# A nanobody against bacterial acylphosphatase

The most distinctive residue of this site was a lysine on one of the target's helices, which met the starting nanobody through packing, hydrogen bonding and a salt bridge. The target was a bacterial acylphosphatase. All structures and binding outcomes here were computed, and none was measured.

Target sequence: MIAYILTIYGKVQGVFYRDFVQENAKKLHITGWVKNETDGSVSAFVQGERGNLLALIDILETGPSHADVTRIEKTALLPEESLKEFTIK

Starting nanobody: QVQLVETGGGLVQPGGSLKLSCAASGSISHIVIMGWYRQAPGKQRELVATMTKDGSTSSEDSVKGRFTISRDNAKNTVYLQMNSLKPEDTAVYYCNAISTRGRYYDYWGQGTQVTVSS

This is the structural model for those sequences.
């Protein structure tokens, strides 16, 4: 199990982006959270199997039809084993 | 476009086994996830198992240890090997593929019925 913090830039708020992240994380048994930031970005904590995280990031770069993702920054960190679900904050 | 065709459903006794197949055709190079879902009468469709393009797999706790997802890349086909089947596994099983070809696409097969009954 590995973990990342993701910072997602672009037209990503007000376009159901957090729901999109949660839906796809659940398909891949990824736990963590996603939230809107005051600067207009979306941040997410994601943890799971490496291949599943790679697939999730590919999906998030594409985004839902009304979003426009310009960049995703990722920073590795330690998993948080107490997180058993994927929640929207 | 992607087309998904499921085969392998049928009637089995409790404790029996089935192997479902899902053949993918069309614009398949951008598929990032394939998976199996199931829907029992009167219930919501639920995730069963997934496989990513890189070959990573996951499955729901209710089927872990009994169901195994695998694939044959030469045939562009994913499989669901279902062992130790229980009446609770009775459902229509659907193949699903997620493609990121410029946009997010969510493709579904027609479904195949699995019935586990004495």

Numbering runs sequentially along each chain, with no antibody scheme. The lysine, target Lys27, was surrounded by the binder's Leu47, Thr50, Tyr104 and Asp106. Nearby, the binder's CDR1 and CDR3 loops converged on target Ile59, while CDR2 lay against target His29, Gly51, Asn52 and Ala55.

Mutant 1. Together, S59G, T100A and Y104H were expected to weaken binding greatly relative to the starting design. Originally, binder Tyr104 had rested against target Phe20, Asn24 and Ile59 and hydrogen-bonded to Asn24 and Lys27. Binder Thr100 had met target Ile59 and Thr62, and binder Ser59 had grazed target His29. The mutant could not be placed reliably on the target, and no single replacement could be blamed.

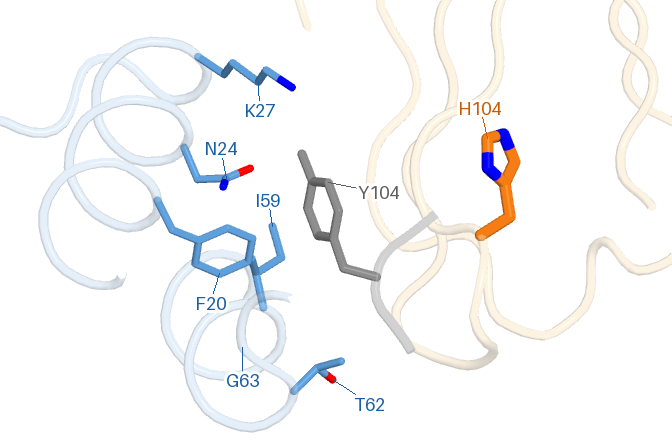
Y104H laid onto the earlier pose, with the old side chain gray, the new one orange, and target residues including Phe20, Asn24, Lys27 and Ile59 blue. Only one of the repeated predictions is pictured each time, with dashes for its possible hydrogen bonds; only those that persist from model to model count as bonds in the text.

Mutant 2. The T100L mutant, also built from the starting design, was predicted to be the stronger binder. Leucine kept threonine's contacts with target Ile59 and Thr62 and also reached Asp58. A longer, nonpolar side chain probably covered this helix face better. T100L was carried forward.

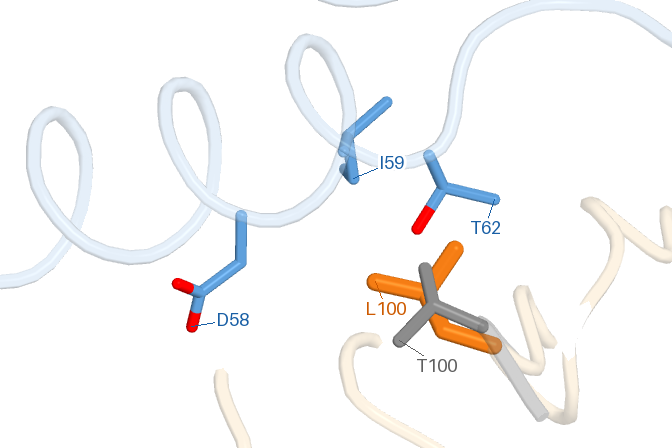
T100L beside target Asp58, Ile59 and Thr62.

Mutant 3. After S56T, modelled binding improved. Both serine and threonine sat against target Gly51, but binder Ser58 now gained a hydrogen bond to target Asn52. The added methyl group may have steadied this stretch of CDR2. S56T joined T100L in the best design so far.

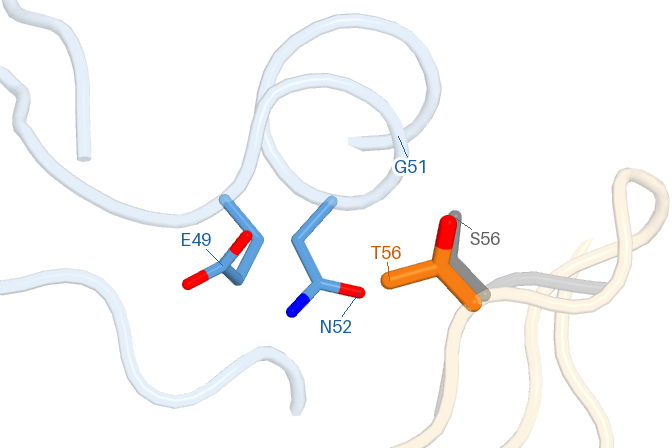
S56T beside target Glu49, Gly51 and Asn52.

Mutant 4. For D54W, the computed verdict was a large loss. Aspartate had only brushed target Gly51, whereas tryptophan lay against target Leu54 and Ala55. The new packing did not explain the loss, though the bulky ring may have suited the CDR2 turn poorly. The aspartate stayed.

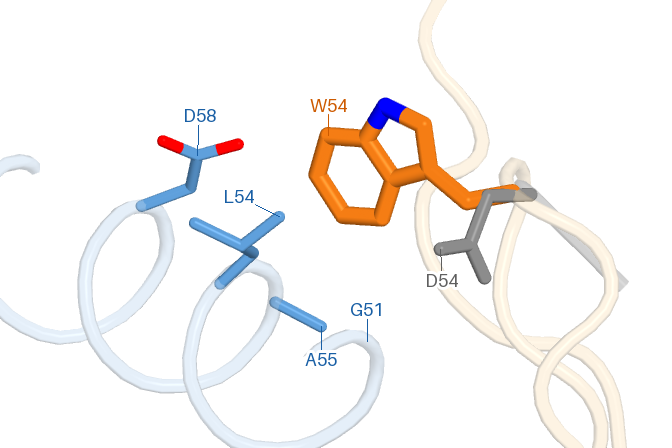
D54W with target Gly51, Leu54, Ala55 and Asp58.

Mutant 5. The reversion L100T was expected to weaken binding relative to the best design so far. Threonine still touched target Ile59 and Thr62 and traded packing on Asp58 for a hydrogen bond, while binder Ile98 settled against target Ile59. Those gains apparently did not make up for leucine's nonpolar surface, and leucine was retained.

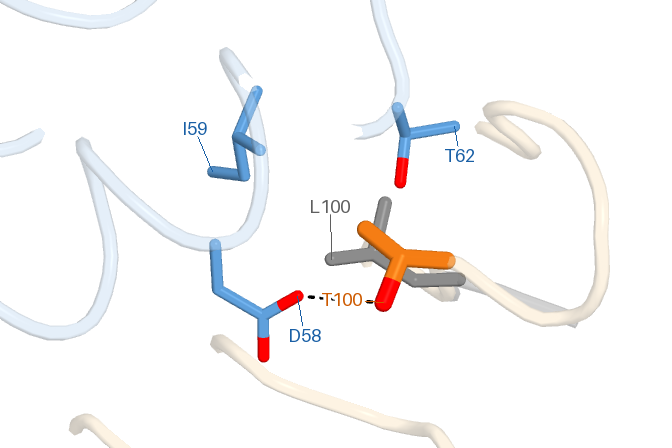
L100T beside target Asp58, Ile59 and Thr62.

Mutant 6. Built from the best design so far, the D54G mutant was modelled as the weaker binder. Aspartate's glancing contact with target Gly51 vanished, and glycine made no lasting contact of its own. Since both enlarging and removing this side chain hurt, aspartate may have mattered mainly for the loop's shape. It was again kept.

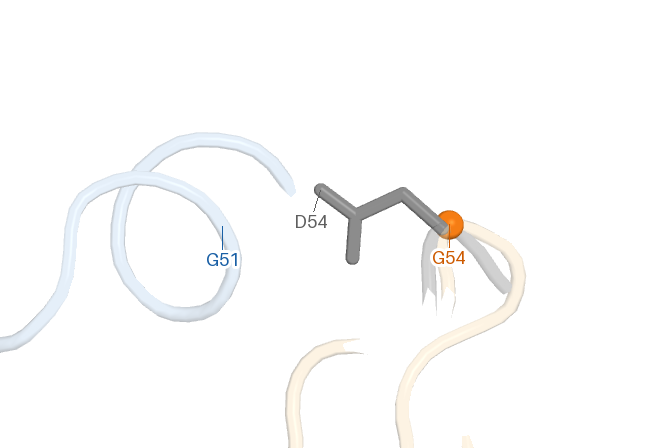
D54G near target Gly51.

Mutant 7. After I33K, predicted binding deteriorated sharply. Isoleucine had touched target Leu28 and Ile59, but lysine kept only Leu28. Target Lys27 also lost its hydrogen bond to binder Tyr104 and its salt bridge to binder Asp106. A positive charge was probably unwelcome on a hydrophobic patch so near another lysine, and the replacement was dropped.

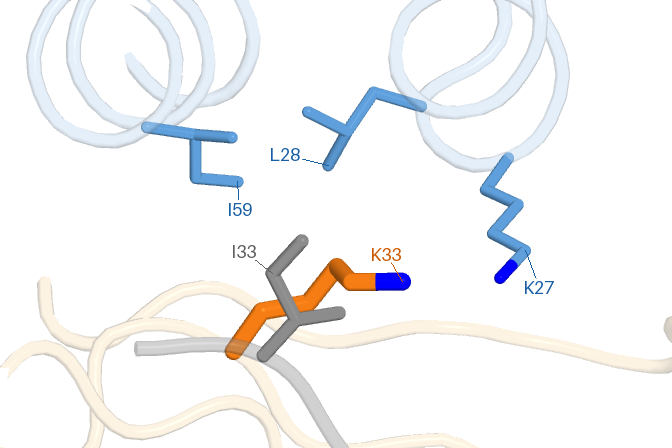
I33K with target Lys27, Leu28 and Ile59.

Mutant 8. For Y104K, the predicted verdict was a large loss. No dependable bound arrangement emerged, so the new contacts could not be read. A flexible, charged chain presumably could not stand in for a ring that spanned target Phe20, Asn24 and Ile59, and it may have repelled target Lys27. Tyrosine stayed.

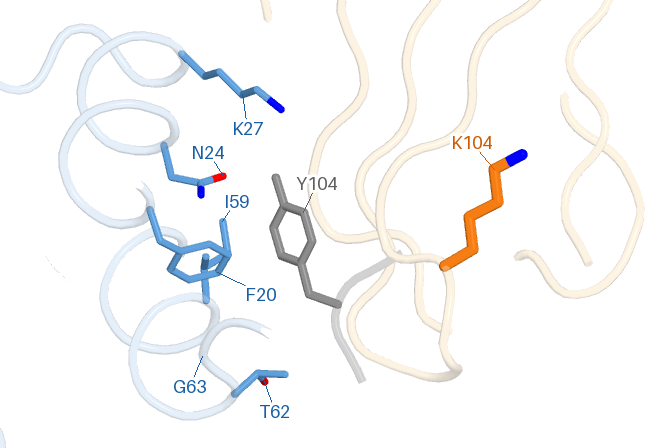
Y104K laid onto the earlier pose, with target residues including Phe20, Asn24, Lys27 and Ile59.

Mutant 9. Together, I28T, I98V and R101A were expected to improve binding. Binder positions 28 and 101 had no persistent target contact before or after. Val98, though smaller, packed against target Lys27 and Ile59, which isoleucine had only skimmed. Target Lys27 exchanged its hydrogen bond to binder Tyr104 for bonds to binder Tyr37 and Asn96. Valine may have made room for this rearrangement, but no mutant isolated its effect. All three replacements were carried forward.

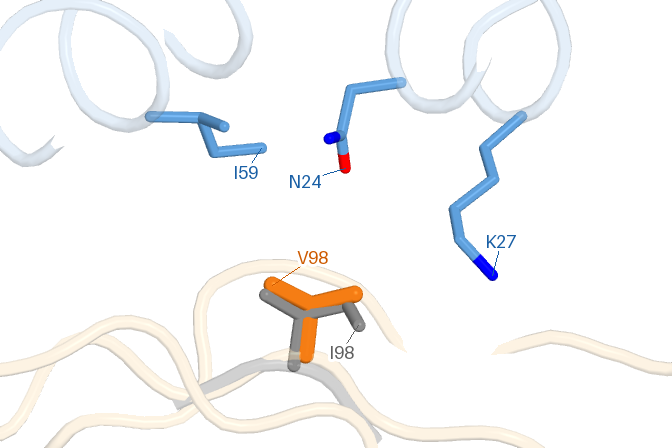
I98V with target Asn24, Lys27 and Ile59.

Mutant 10. The T56D mutant was predicted to bind more weakly than the best design so far. Aspartate still met target Gly51, but target Asn52 lost its packing with binder Thr52 and its hydrogen bond with binder Ser58, which turned to target His29. Repulsion from nearby target Glu49 may have shifted the loop. Threonine was retained.

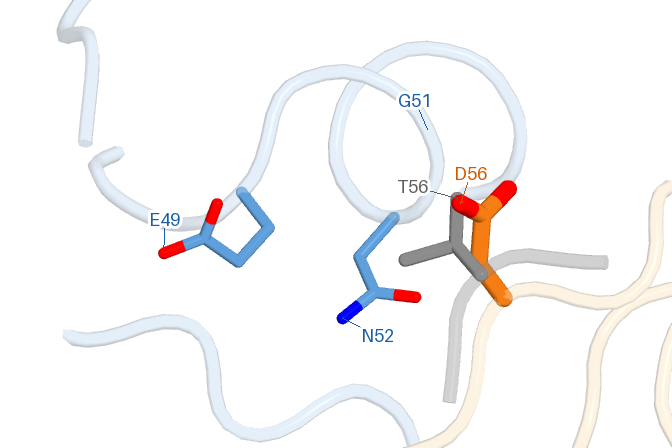
T56D beside target Glu49, Gly51 and Asn52.

Mutant 11. After S59G, computed binding remained comparable. A backbone hydrogen bond between binder Ser59 and target His29 gave way to a faint contact, apparently at little cost. This suggested that the other replacements had driven the loss in mutant 1, although the background differed. S59G was not adopted.

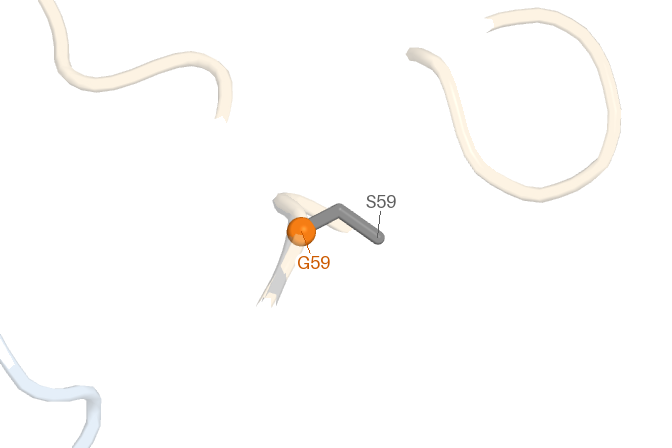
S59G, with no target residue near enough to be drawn.

Mutant 12. For T52H, the modelled verdict was a large loss. Threonine had fitted against target Asn52 and Ala55, while histidine kept only Ala55. Farther away, binder Val32 and Ile33 came off target Ile59, and binder Tyr37 lost its bond to target Lys27. The larger ring probably wedged the surfaces apart, and the mutant was discarded.

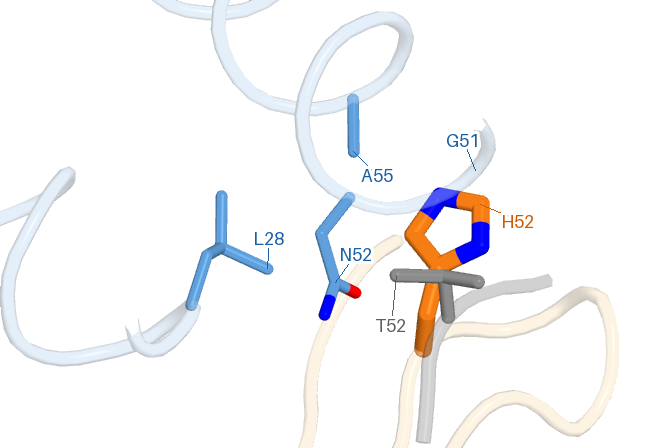
T52H with target Leu28, Gly51, Asn52 and Ala55.

Mutant 13. Y104T was expected to weaken binding greatly. Threonine still touched target Phe20 and hydrogen-bonded to the backbone of target Gly63, but gave up Asn24 and Ile59. Binder Tyr37, Asn96 and Val98 also lost their hold on target Lys27. The tyrosine, which was kept, seemed both to bridge the helices and to support its neighbours.

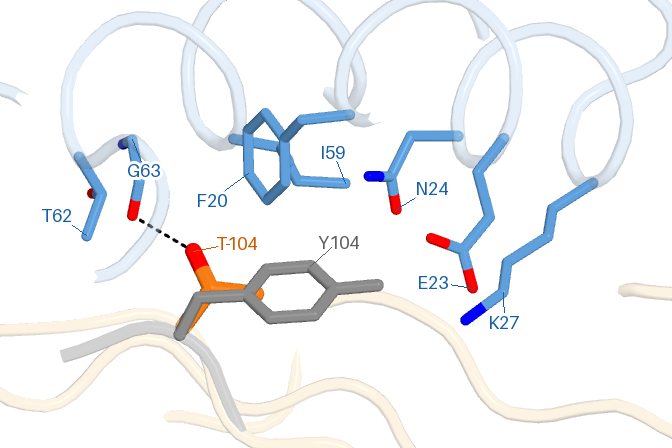
Y104T with target residues including Phe20, Asn24, Lys27, Ile59 and Gly63.

Mutant 14. The I33L mutant was predicted to bind neither more strongly nor more weakly than the best design so far. Leucine kept target Leu28 and touched Lys27 in place of Ile59, while binder Tyr37 lost its bond to target Lys27. Set beside I33K, this suggested that hydrophobic character mattered more here than exact branching. Isoleucine stayed.

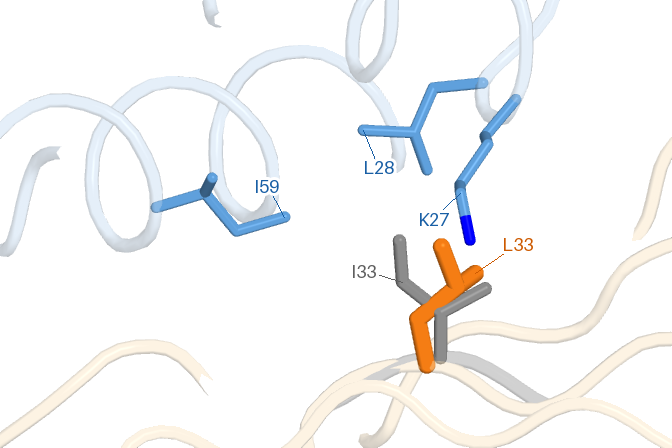
I33L with target Lys27, Leu28 and Ile59.

Mutant 15. After L100T, now made in the background of mutant 9, modelled binding deteriorated. Threonine again hydrogen-bonded to target Asp58 instead of packing against it, and kept Ile59 and Thr62. Binder Tyr37 also lost its bond to target Lys27. Nonpolar coverage again appeared to be worth more than the polar contact, and leucine remained.

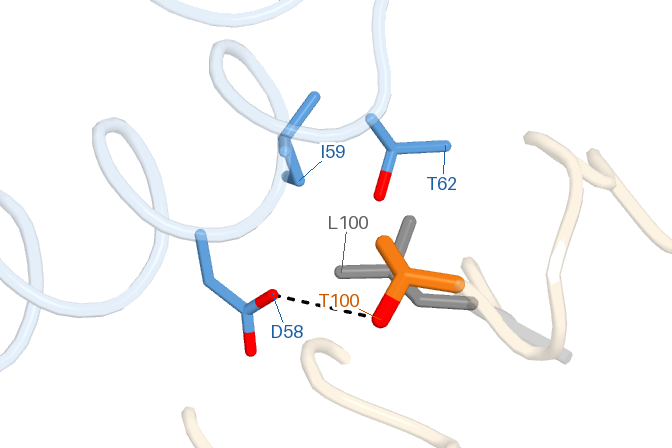
L100T with target Asp58, Ile59 and Thr62.

Mutant 16. For T56H, the computed verdict was a large loss. Histidine lay against target Gly51 just as threonine had, so the contacts offered no explanation. The ring may simply have been too large for so close an approach to the helix. It was not kept.

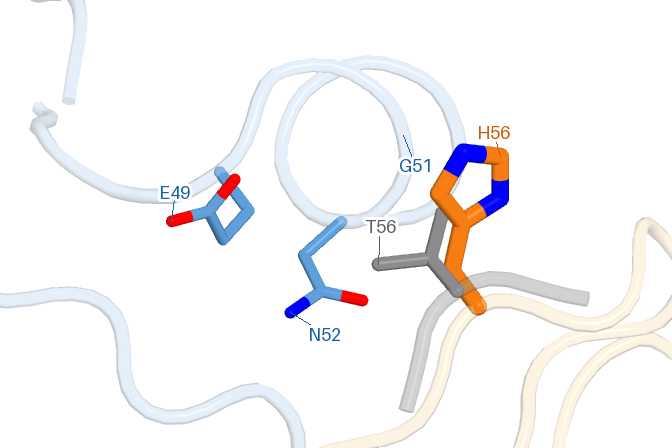
T56H beside target Glu49, Gly51 and Asn52.

Mutant 17. Together, N96Q, V98L and D106N were expected to weaken binding greatly. All three binder residues had engaged target Lys27: Asn96 by a hydrogen bond, Val98 by packing and Asp106 by a salt bridge. The mutant gave no trustworthy model of the complex. Crowding and the missing charge may have outweighed any relief of repulsion between binder Asp106 and target Glu23, but the effects could not be separated.

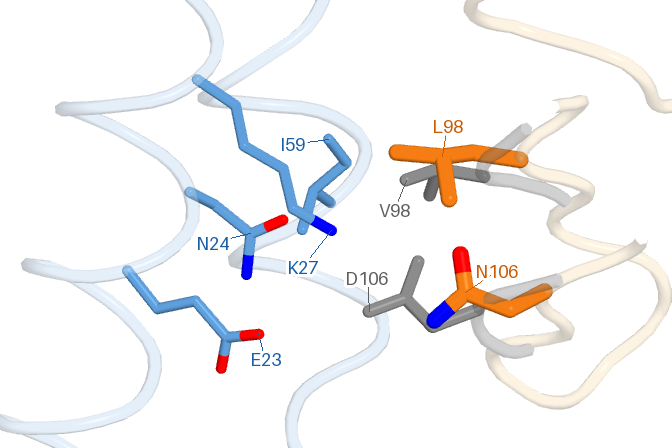
V98L and D106N with target Glu23, Asn24, Lys27 and Ile59.

The best design overall was mutant 9, carrying I28T, S56T, I98V, T100L and R101A. It was predicted to bind far better than the starting nanobody, through a confidently modelled interface.

Final sequence: QVQLVETGGGLVQPGGSLKLSCAASGSTSHIVIMGWYRQAPGKQRELVATMTKDGTTSSEDSVKGRFTISRDNAKNTVYLQMNSLKPEDTAVYYCNAVSLAGRYYDYWGQGTQVTVSS

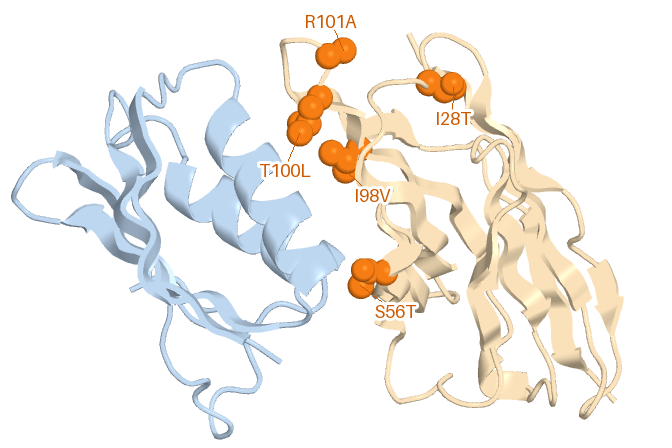
The final complex, with the target pale blue, the binder pale orange, and side chains that differ from the start as orange spheres.

The predictions favored a binder that covered target Ile59 and Leu28 with nonpolar side chains while enclosing target Lys27. On the binder, that meant tyrosine at 104 spanning the helices, leucine rather than threonine at 100, and isoleucine or leucine at 33. Around the lysine, the favored arrangement combined packing from binder Leu47 and Val98, hydrogen bonds from Tyr37, Thr50 and Asn96, and a salt bridge from Asp106, though their individual worth was not established. In CDR2, the predictions preferred compact, neutral threonines at 52 and 56 and aspartate at 54, while 59 tolerated glycine. They disfavored lysine at 33 or 104, a small side chain at 104, rings at 52, 54 or 56, glycine at 54, and a negative charge at 56.